# Designing a minibinder against GemA, one change at a time

The target is the regulatory protein GemA from Pseudovibrio, or possibly one domain of it. The binder is a 93-residue helical minibinder.

Target sequence: MTSIKALFGRARQLGLAEEDLRDVARQITGSDSLRGHSRDTYEVILQRMGPAPRSTKASSPYLTKARALWIAGYNLGLVRDKRDAALYAFIKRQTGLDHGTWLSRERDGKRVVEALKGWLARDGGVDWSTDNNQPAPYNNPRFQVAIAIYRVLQQVAGTQEESTLRGLQCFIEAHTGLQSLTHLTPAQWIRVQNALGERLRDVRGGLGKAAIRRAS

Starting binder sequence: SKKVTLKEVIEYLFEKVGNPKSFIEFLKKKGGEKLSDKEAEEIVEAVKKYLDKKLDSGEFTKKDKNVLFIMLMFLFNQGVEVPKEISKKVYLQ

Everything here, structures and outcomes alike, comes from a model's predictions, and nothing has been measured in a lab.

In the starting model, the binder sits against three neighboring parts of the target. The first is a helix running from about Y150 to A157, with the loop after it, G158 to E162. The second is the helix that carries G167, C170, F171, E173 and A174. The third is the helix from R199 to L207. The surface is mixed: greasy patches such as L153, F171 and L207 lie close to charged residues such as E173, R199 and D202. Binder helices 2, 4 and 5 make most of the contacts.

Each variant below is compared with the running best, which is the starting design to begin with. A change is carried forward only if it beats that design.

## N66F

What happens when a small polar residue in the middle of helix 4 becomes a large aromatic one? Predicted affinity is lower, and the running best stays as it is. In the starting design, N66 hydrogen-bonds to the target's R199 and rests against L207. With F66, the model no longer settles on a way for the two proteins to sit together. Phenylalanine's side chain cannot hydrogen-bond to R199, which probably costs more than its extra greasy surface returns.

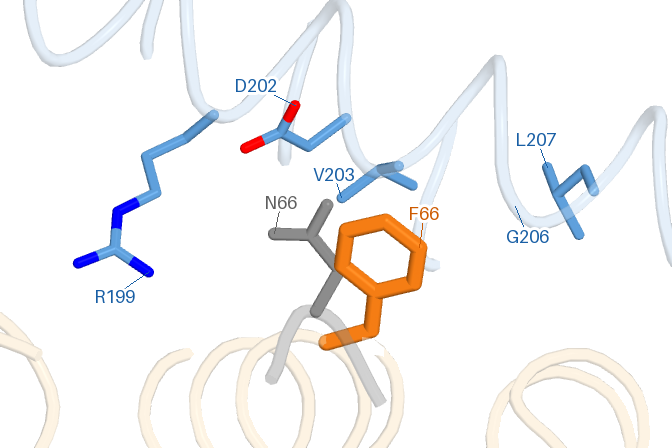
N66F on binder helix 4, drawn with target residues R199, D202, V203, G206 and L207. Only one of the repeated predictions is pictured each time, with dashes for its possible hydrogen bonds; the text goes by what most predictions agree on, which may be fewer bonds.

## L92E

Can the greasy residue near the end of helix 5 be swapped for a charged one? The modelled interaction gets much weaker, so L92 is kept. L92 nestles against the target's A174 and H175. With E92 the binding pose becomes uncertain. A likely reason is that a negative charge is a poor substitute for a greasy side chain against A174.

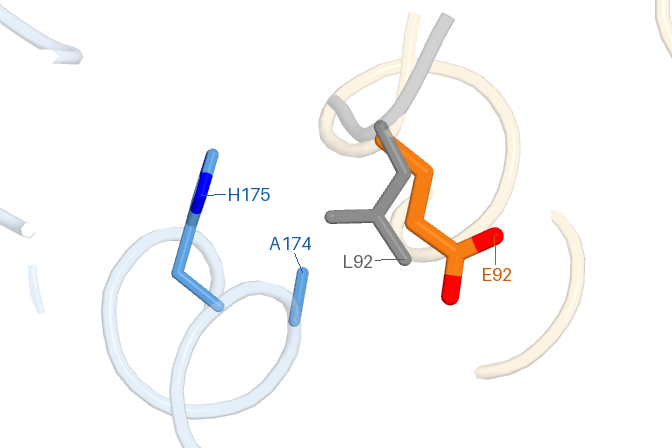
L92E on binder helix 5, drawn with target residues A174 and H175.

## L92F

If charge is a poor match here, does a larger greasy residue do better? It does not: predicted affinity is again far lower, and the running best is unchanged. F92 is still hydrophobic, yet the model loses its confidence in the pose, just as it does with E92. Perhaps the ring is too bulky for the space that leucine fills beside A174 and H175.

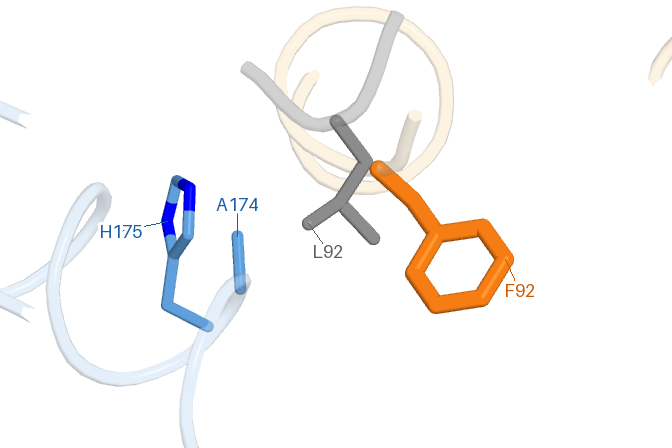
L92F on binder helix 5, drawn with target residues A174 and H175.

## Y91Q

Next door is Y91, which lies against the target's C170, F171 and A174, while its backbone hydrogen-bonds to R199. Could glutamine, polar but not aromatic, take its place? Predicted affinity falls a long way, and Y91 stays. No reliable pose comes out for Q91. Glutamine lacks the broad aromatic face that tyrosine offers to C170 and F171, which may well be the main loss.

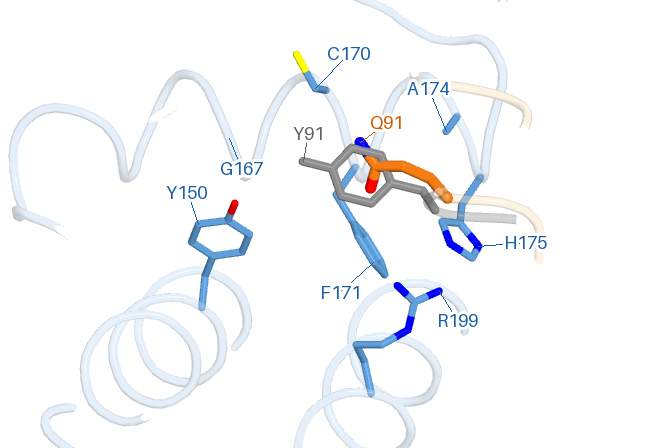
Y91Q on binder helix 5, drawn with target residues Y150, G167, C170, F171, A174, H175 and R199.

## N66E

Back at position 66, would a negative charge pair well with the target's positive R199? The model says no, with a much weaker predicted interaction, and N66 remains. As with F66, the model finds no pose it trusts. The target's D202 is also close by, and repulsion between two negative charges could outweigh any attraction to R199.

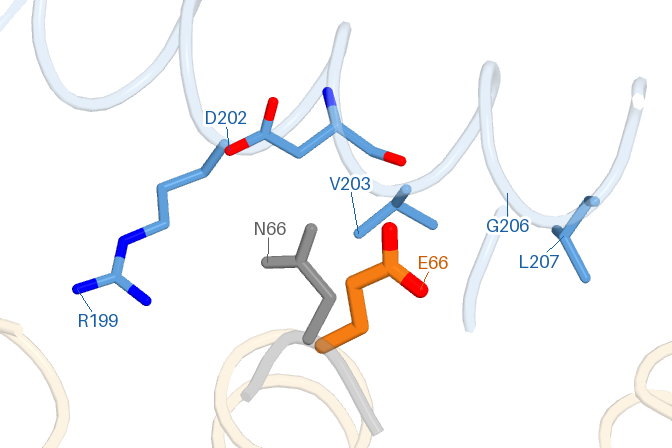
N66E on binder helix 4, drawn with target residues R199, D202, V203, G206 and L207.

## K88E

What if the charge at position 88, on helix 5, is reversed? Predicted affinity is lower, and the change is dropped. K88 rests against the target's A174, with the negative E173 beside it. For E88 the model gives no dependable placement. Putting a negative side chain near E173 probably creates repulsion where lysine had none.

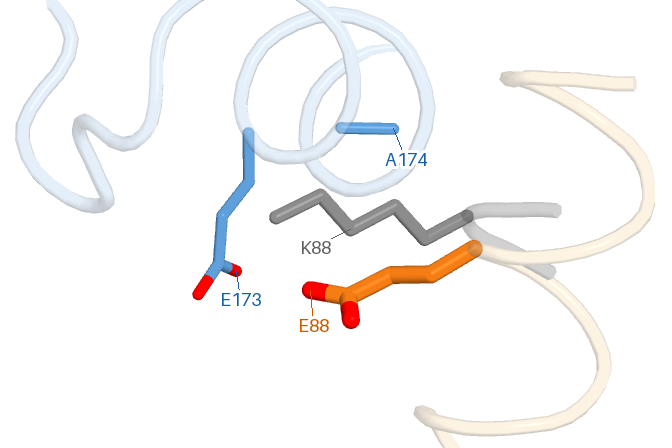
K88E on binder helix 5, drawn with target residues E173 and A174.

## Y12K

Can a residue that doesn't touch the target matter? Y12 is on helix 1 and has no lasting contact with GemA, and neither does K12. Even so, predicted affinity is far higher, and Y12K becomes the running best.

The whole binder shifts in the model. I24 now reaches L207, the N66 side chain gains a hydrogen bond to the backbone of D202, and the backbone of Y91 bonds to H175. In exchange, F26 lets go of A157 and G158, and L27 loses I212. These shifts accompany the gain, but nothing at position 12 itself explains it.

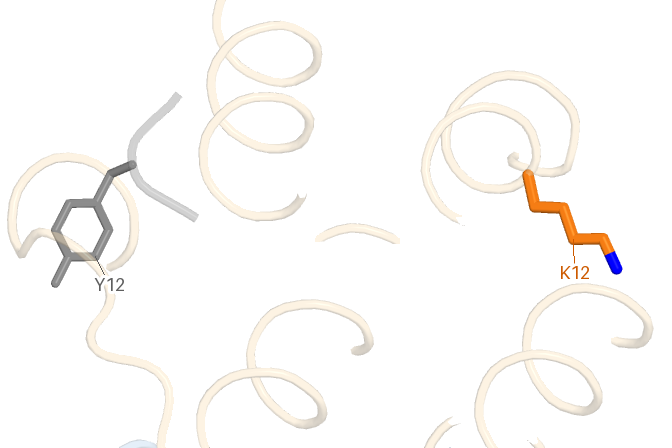
Y12K on binder helix 1, with the old binder laid onto the new pose and no target residue close enough to draw.

## K28H

In the new pose, K28 on helix 2 lies against the target's G158. Would histidine, shorter and with a ring, suit that spot? Predicted affinity drops sharply, and K28 is kept. On contacts alone this is a surprise, because H28 still touches G158 and its side chain even adds a hydrogen bond to that residue's backbone. The contacts don't account for the drop.

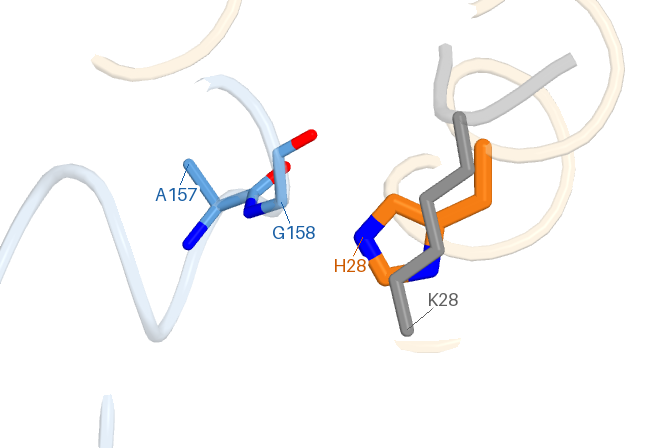
K28H on binder helix 2, drawn with target residues A157 and G158.

## P20L

P20 begins the binder's contact along helix 2, touching only the target's L207. Does a longer, more flexible greasy side chain find more to hold? Yes: the modelled interaction gets stronger, and P20L joins Y12K in the running best. L20 keeps L207 and adds V203 and G206. The gain plausibly comes from covering more of this greasy patch.

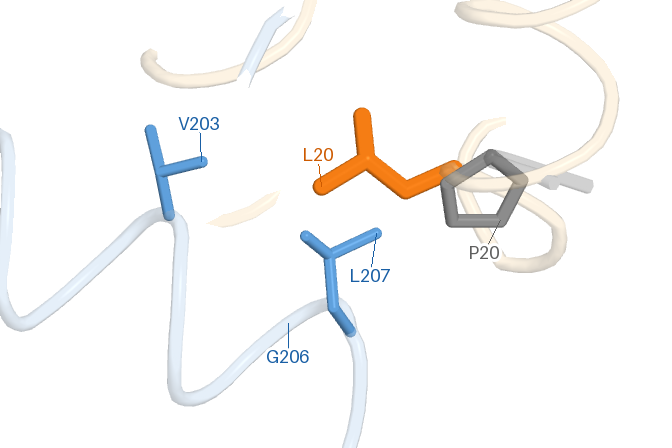
P20L on binder helix 2, drawn with target residues V203, G206 and L207.

## M73H

M73, on helix 4, lies across the target's Y150, L153 and Q154. Can histidine do the same job? Predicted affinity is far lower, and methionine stays. The model can't place H73 with any confidence. Histidine is more polar than methionine, so it is probably a weaker partner for L153 and its neighbors.

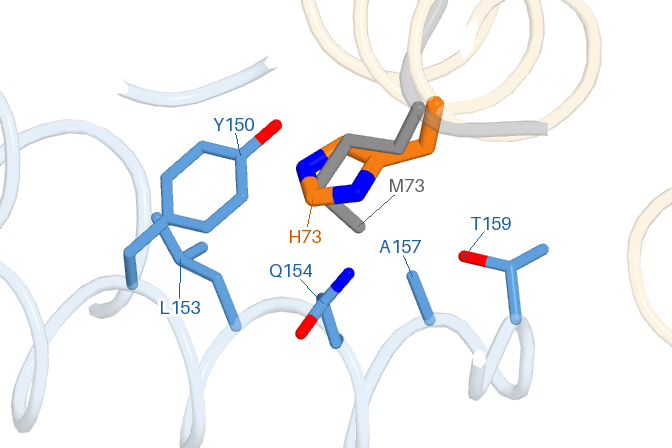
M73H on binder helix 4, drawn with target residues Y150, L153, Q154, A157 and T159.

## N77F

In the running best, N77 only grazes the target's Q160 and S163. Does that leave room for a large aromatic residue? Apparently not, since the predicted interaction becomes much weaker and N77 is retained. With F77 the pose is no longer reliable. The neighboring target side chains are polar, and a greasy ring has little to offer them, which may be part of the answer.

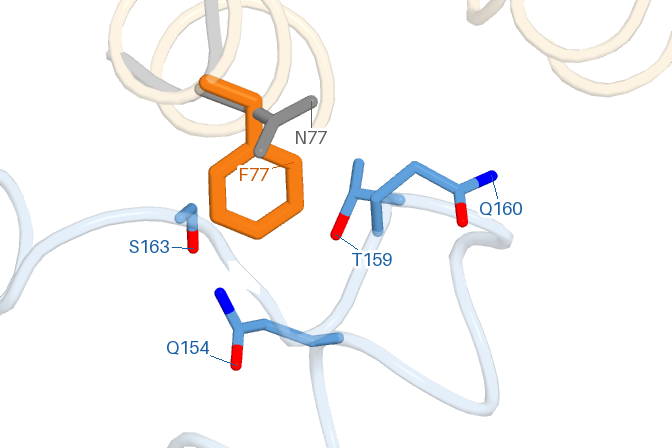
N77F on binder helix 4, laid onto the earlier design's pose and drawn with target residues Q154, T159, Q160 and S163.

## L27N

Since the pose shifted, L27 on helix 2 has had no steady partner on the target. Would a polar residue find one? It does, and predicted affinity is higher, so L27N is carried forward with Y12K and P20L.

N27 hydrogen-bonds through its side chain to the backbone of A157 and rests against G158 and T159. Nearby, the backbones of K28 and G158 now bond to each other, and the N77 side chain bonds to the backbone of E162. I70 loses V203 and K88 loses A174, but the predicted balance is still favorable. A small polar side chain seems to suit this loop, where backbone groups are open to bonding.

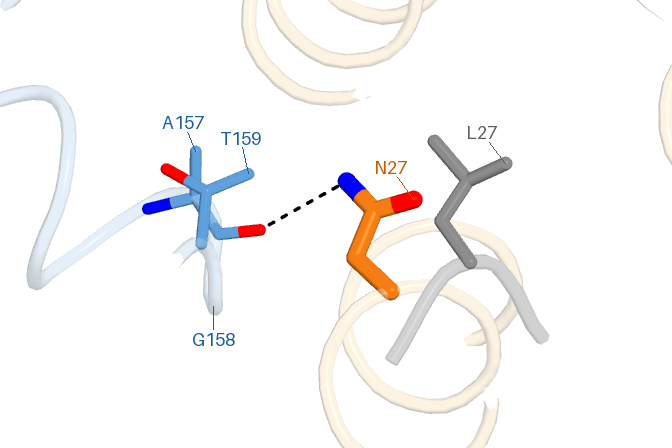
L27N on binder helix 2, drawn with target residues A157, G158 and T159.

## F69D

F69, on helix 4, sits among the target's L153, F171 and R199. Could aspartate trade that greasy contact for an attraction to R199? Predicted affinity is far lower, and F69 stays. The model gives no trustworthy pose for D69. Any pull toward R199 probably fails to make up for the lost greasy contact with L153 and F171.

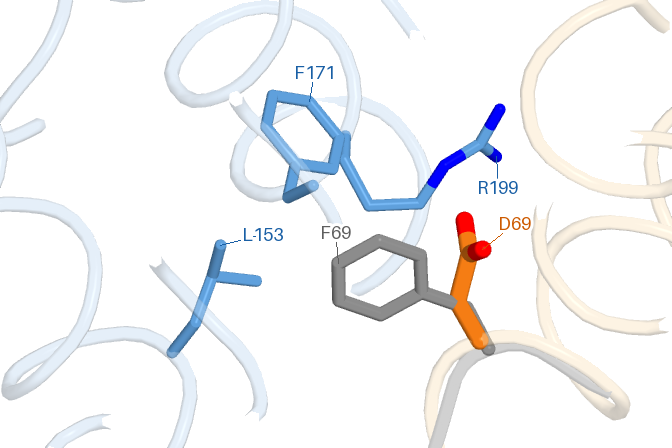
F69D on binder helix 4, laid onto the earlier design's pose and drawn with target residues L153, F171 and R199.

## N27Q

If asparagine works at position 27, does glutamine, with the same amide on a longer side chain, work as well? Predicted affinity is lower, and N27 is kept. Q27 still hydrogen-bonds to the backbone of A157, but it no longer rests against G158 and T159. The K28 bond to G158 and the N77 bond to E162 disappear too. The extra length seems to fit less neatly against the loop.

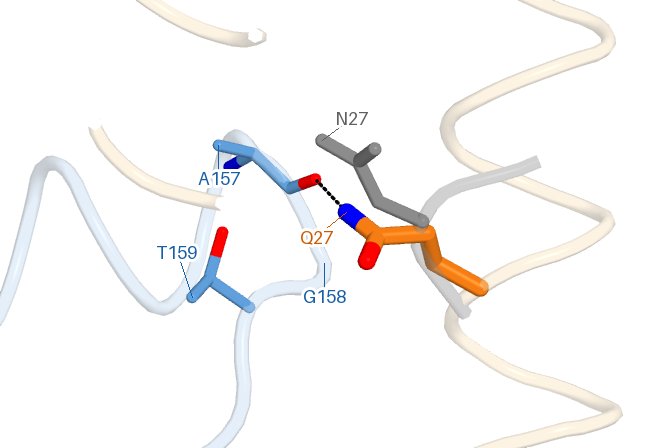
N27Q on binder helix 2, drawn with target residues A157, G158 and T159.

## L20I

Does the exact shape of the greasy side chain at position 20 matter? Hardly, according to the model: predicted affinity is about the same, and L20 stays in the running best. I20 keeps G206 and L207 but lets go of V203. The two side chains are equally greasy and the same size, which fits so small a difference.

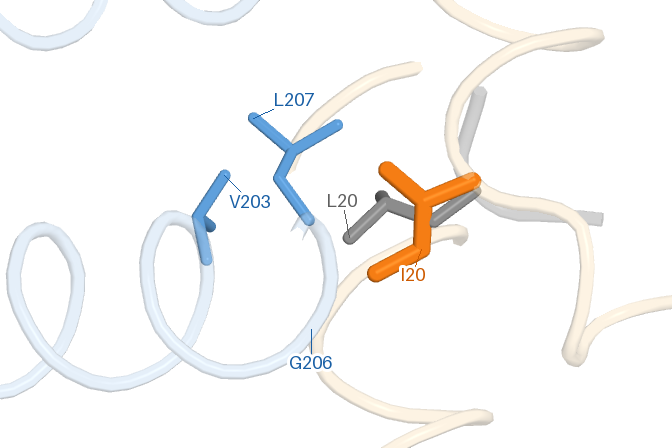
L20I on binder helix 2, drawn with target residues V203, G206 and L207.

## The overall best design

The best design carries three changes from the start: Y12K, P20L and L27N. Its predicted affinity is far higher than the starting design's, and the model is confident in its interface.

Final binder sequence: SKKVTLKEVIEKLFEKVGNLKSFIEFNKKKGGEKLSDKEAEEIVEAVKKYLDKKLDSGEFTKKDKNVLFIMLMFLFNQGVEVPKEISKKVYLQ

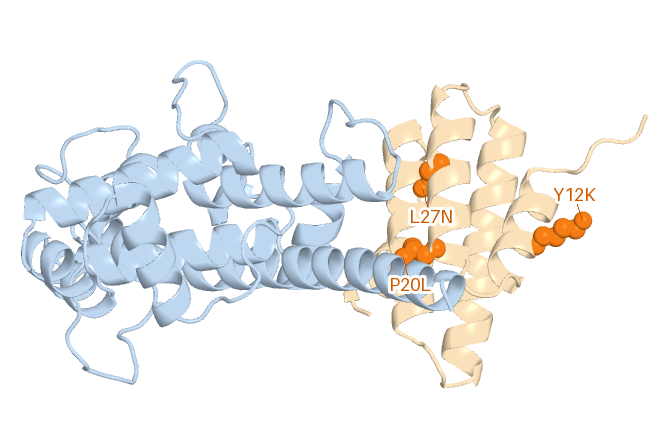
The whole final complex, with the target in pale blue, the binder in pale orange, and the side chains that differ from the start shown as orange spheres.

## What this target wants from a binder

The predictions favor a greasy core with polar contacts around it. On helix 4, F69 and M73 cover L153 and its neighbors, and a charged or more polar replacement is predicted to cost a great deal. On helix 5, Y91 supplies an aromatic face for C170, F171 and A174. L92 beside it appears to need both greasiness and modest size, since glutamate and phenylalanine both do badly.

On helix 2, position 20 favors a branched greasy side chain against G206 and L207, with leucine and isoleucine about equal. Position 27 favors a short amide that can bond to the backbone of A157 and still fit against G158 and T159. Leucine and glutamine are both predicted to be weaker there.

On helix 4, the predictions favor asparagine at position 66, near R199 and D202, over either a greasy ring or a negative charge. Asparagine is also the better choice at 77, beside the loop at Q160, where phenylalanine is the only alternative tried. Near E173, a negative charge at position 88 is best avoided.

Two results call for caution. Lysine is favored at 28 over histidine, and at 12 over tyrosine, but the contacts explain neither preference. Position 12 also shows that a residue away from the interface can change the predicted outcome, so it is worth testing more than the residues that touch the target.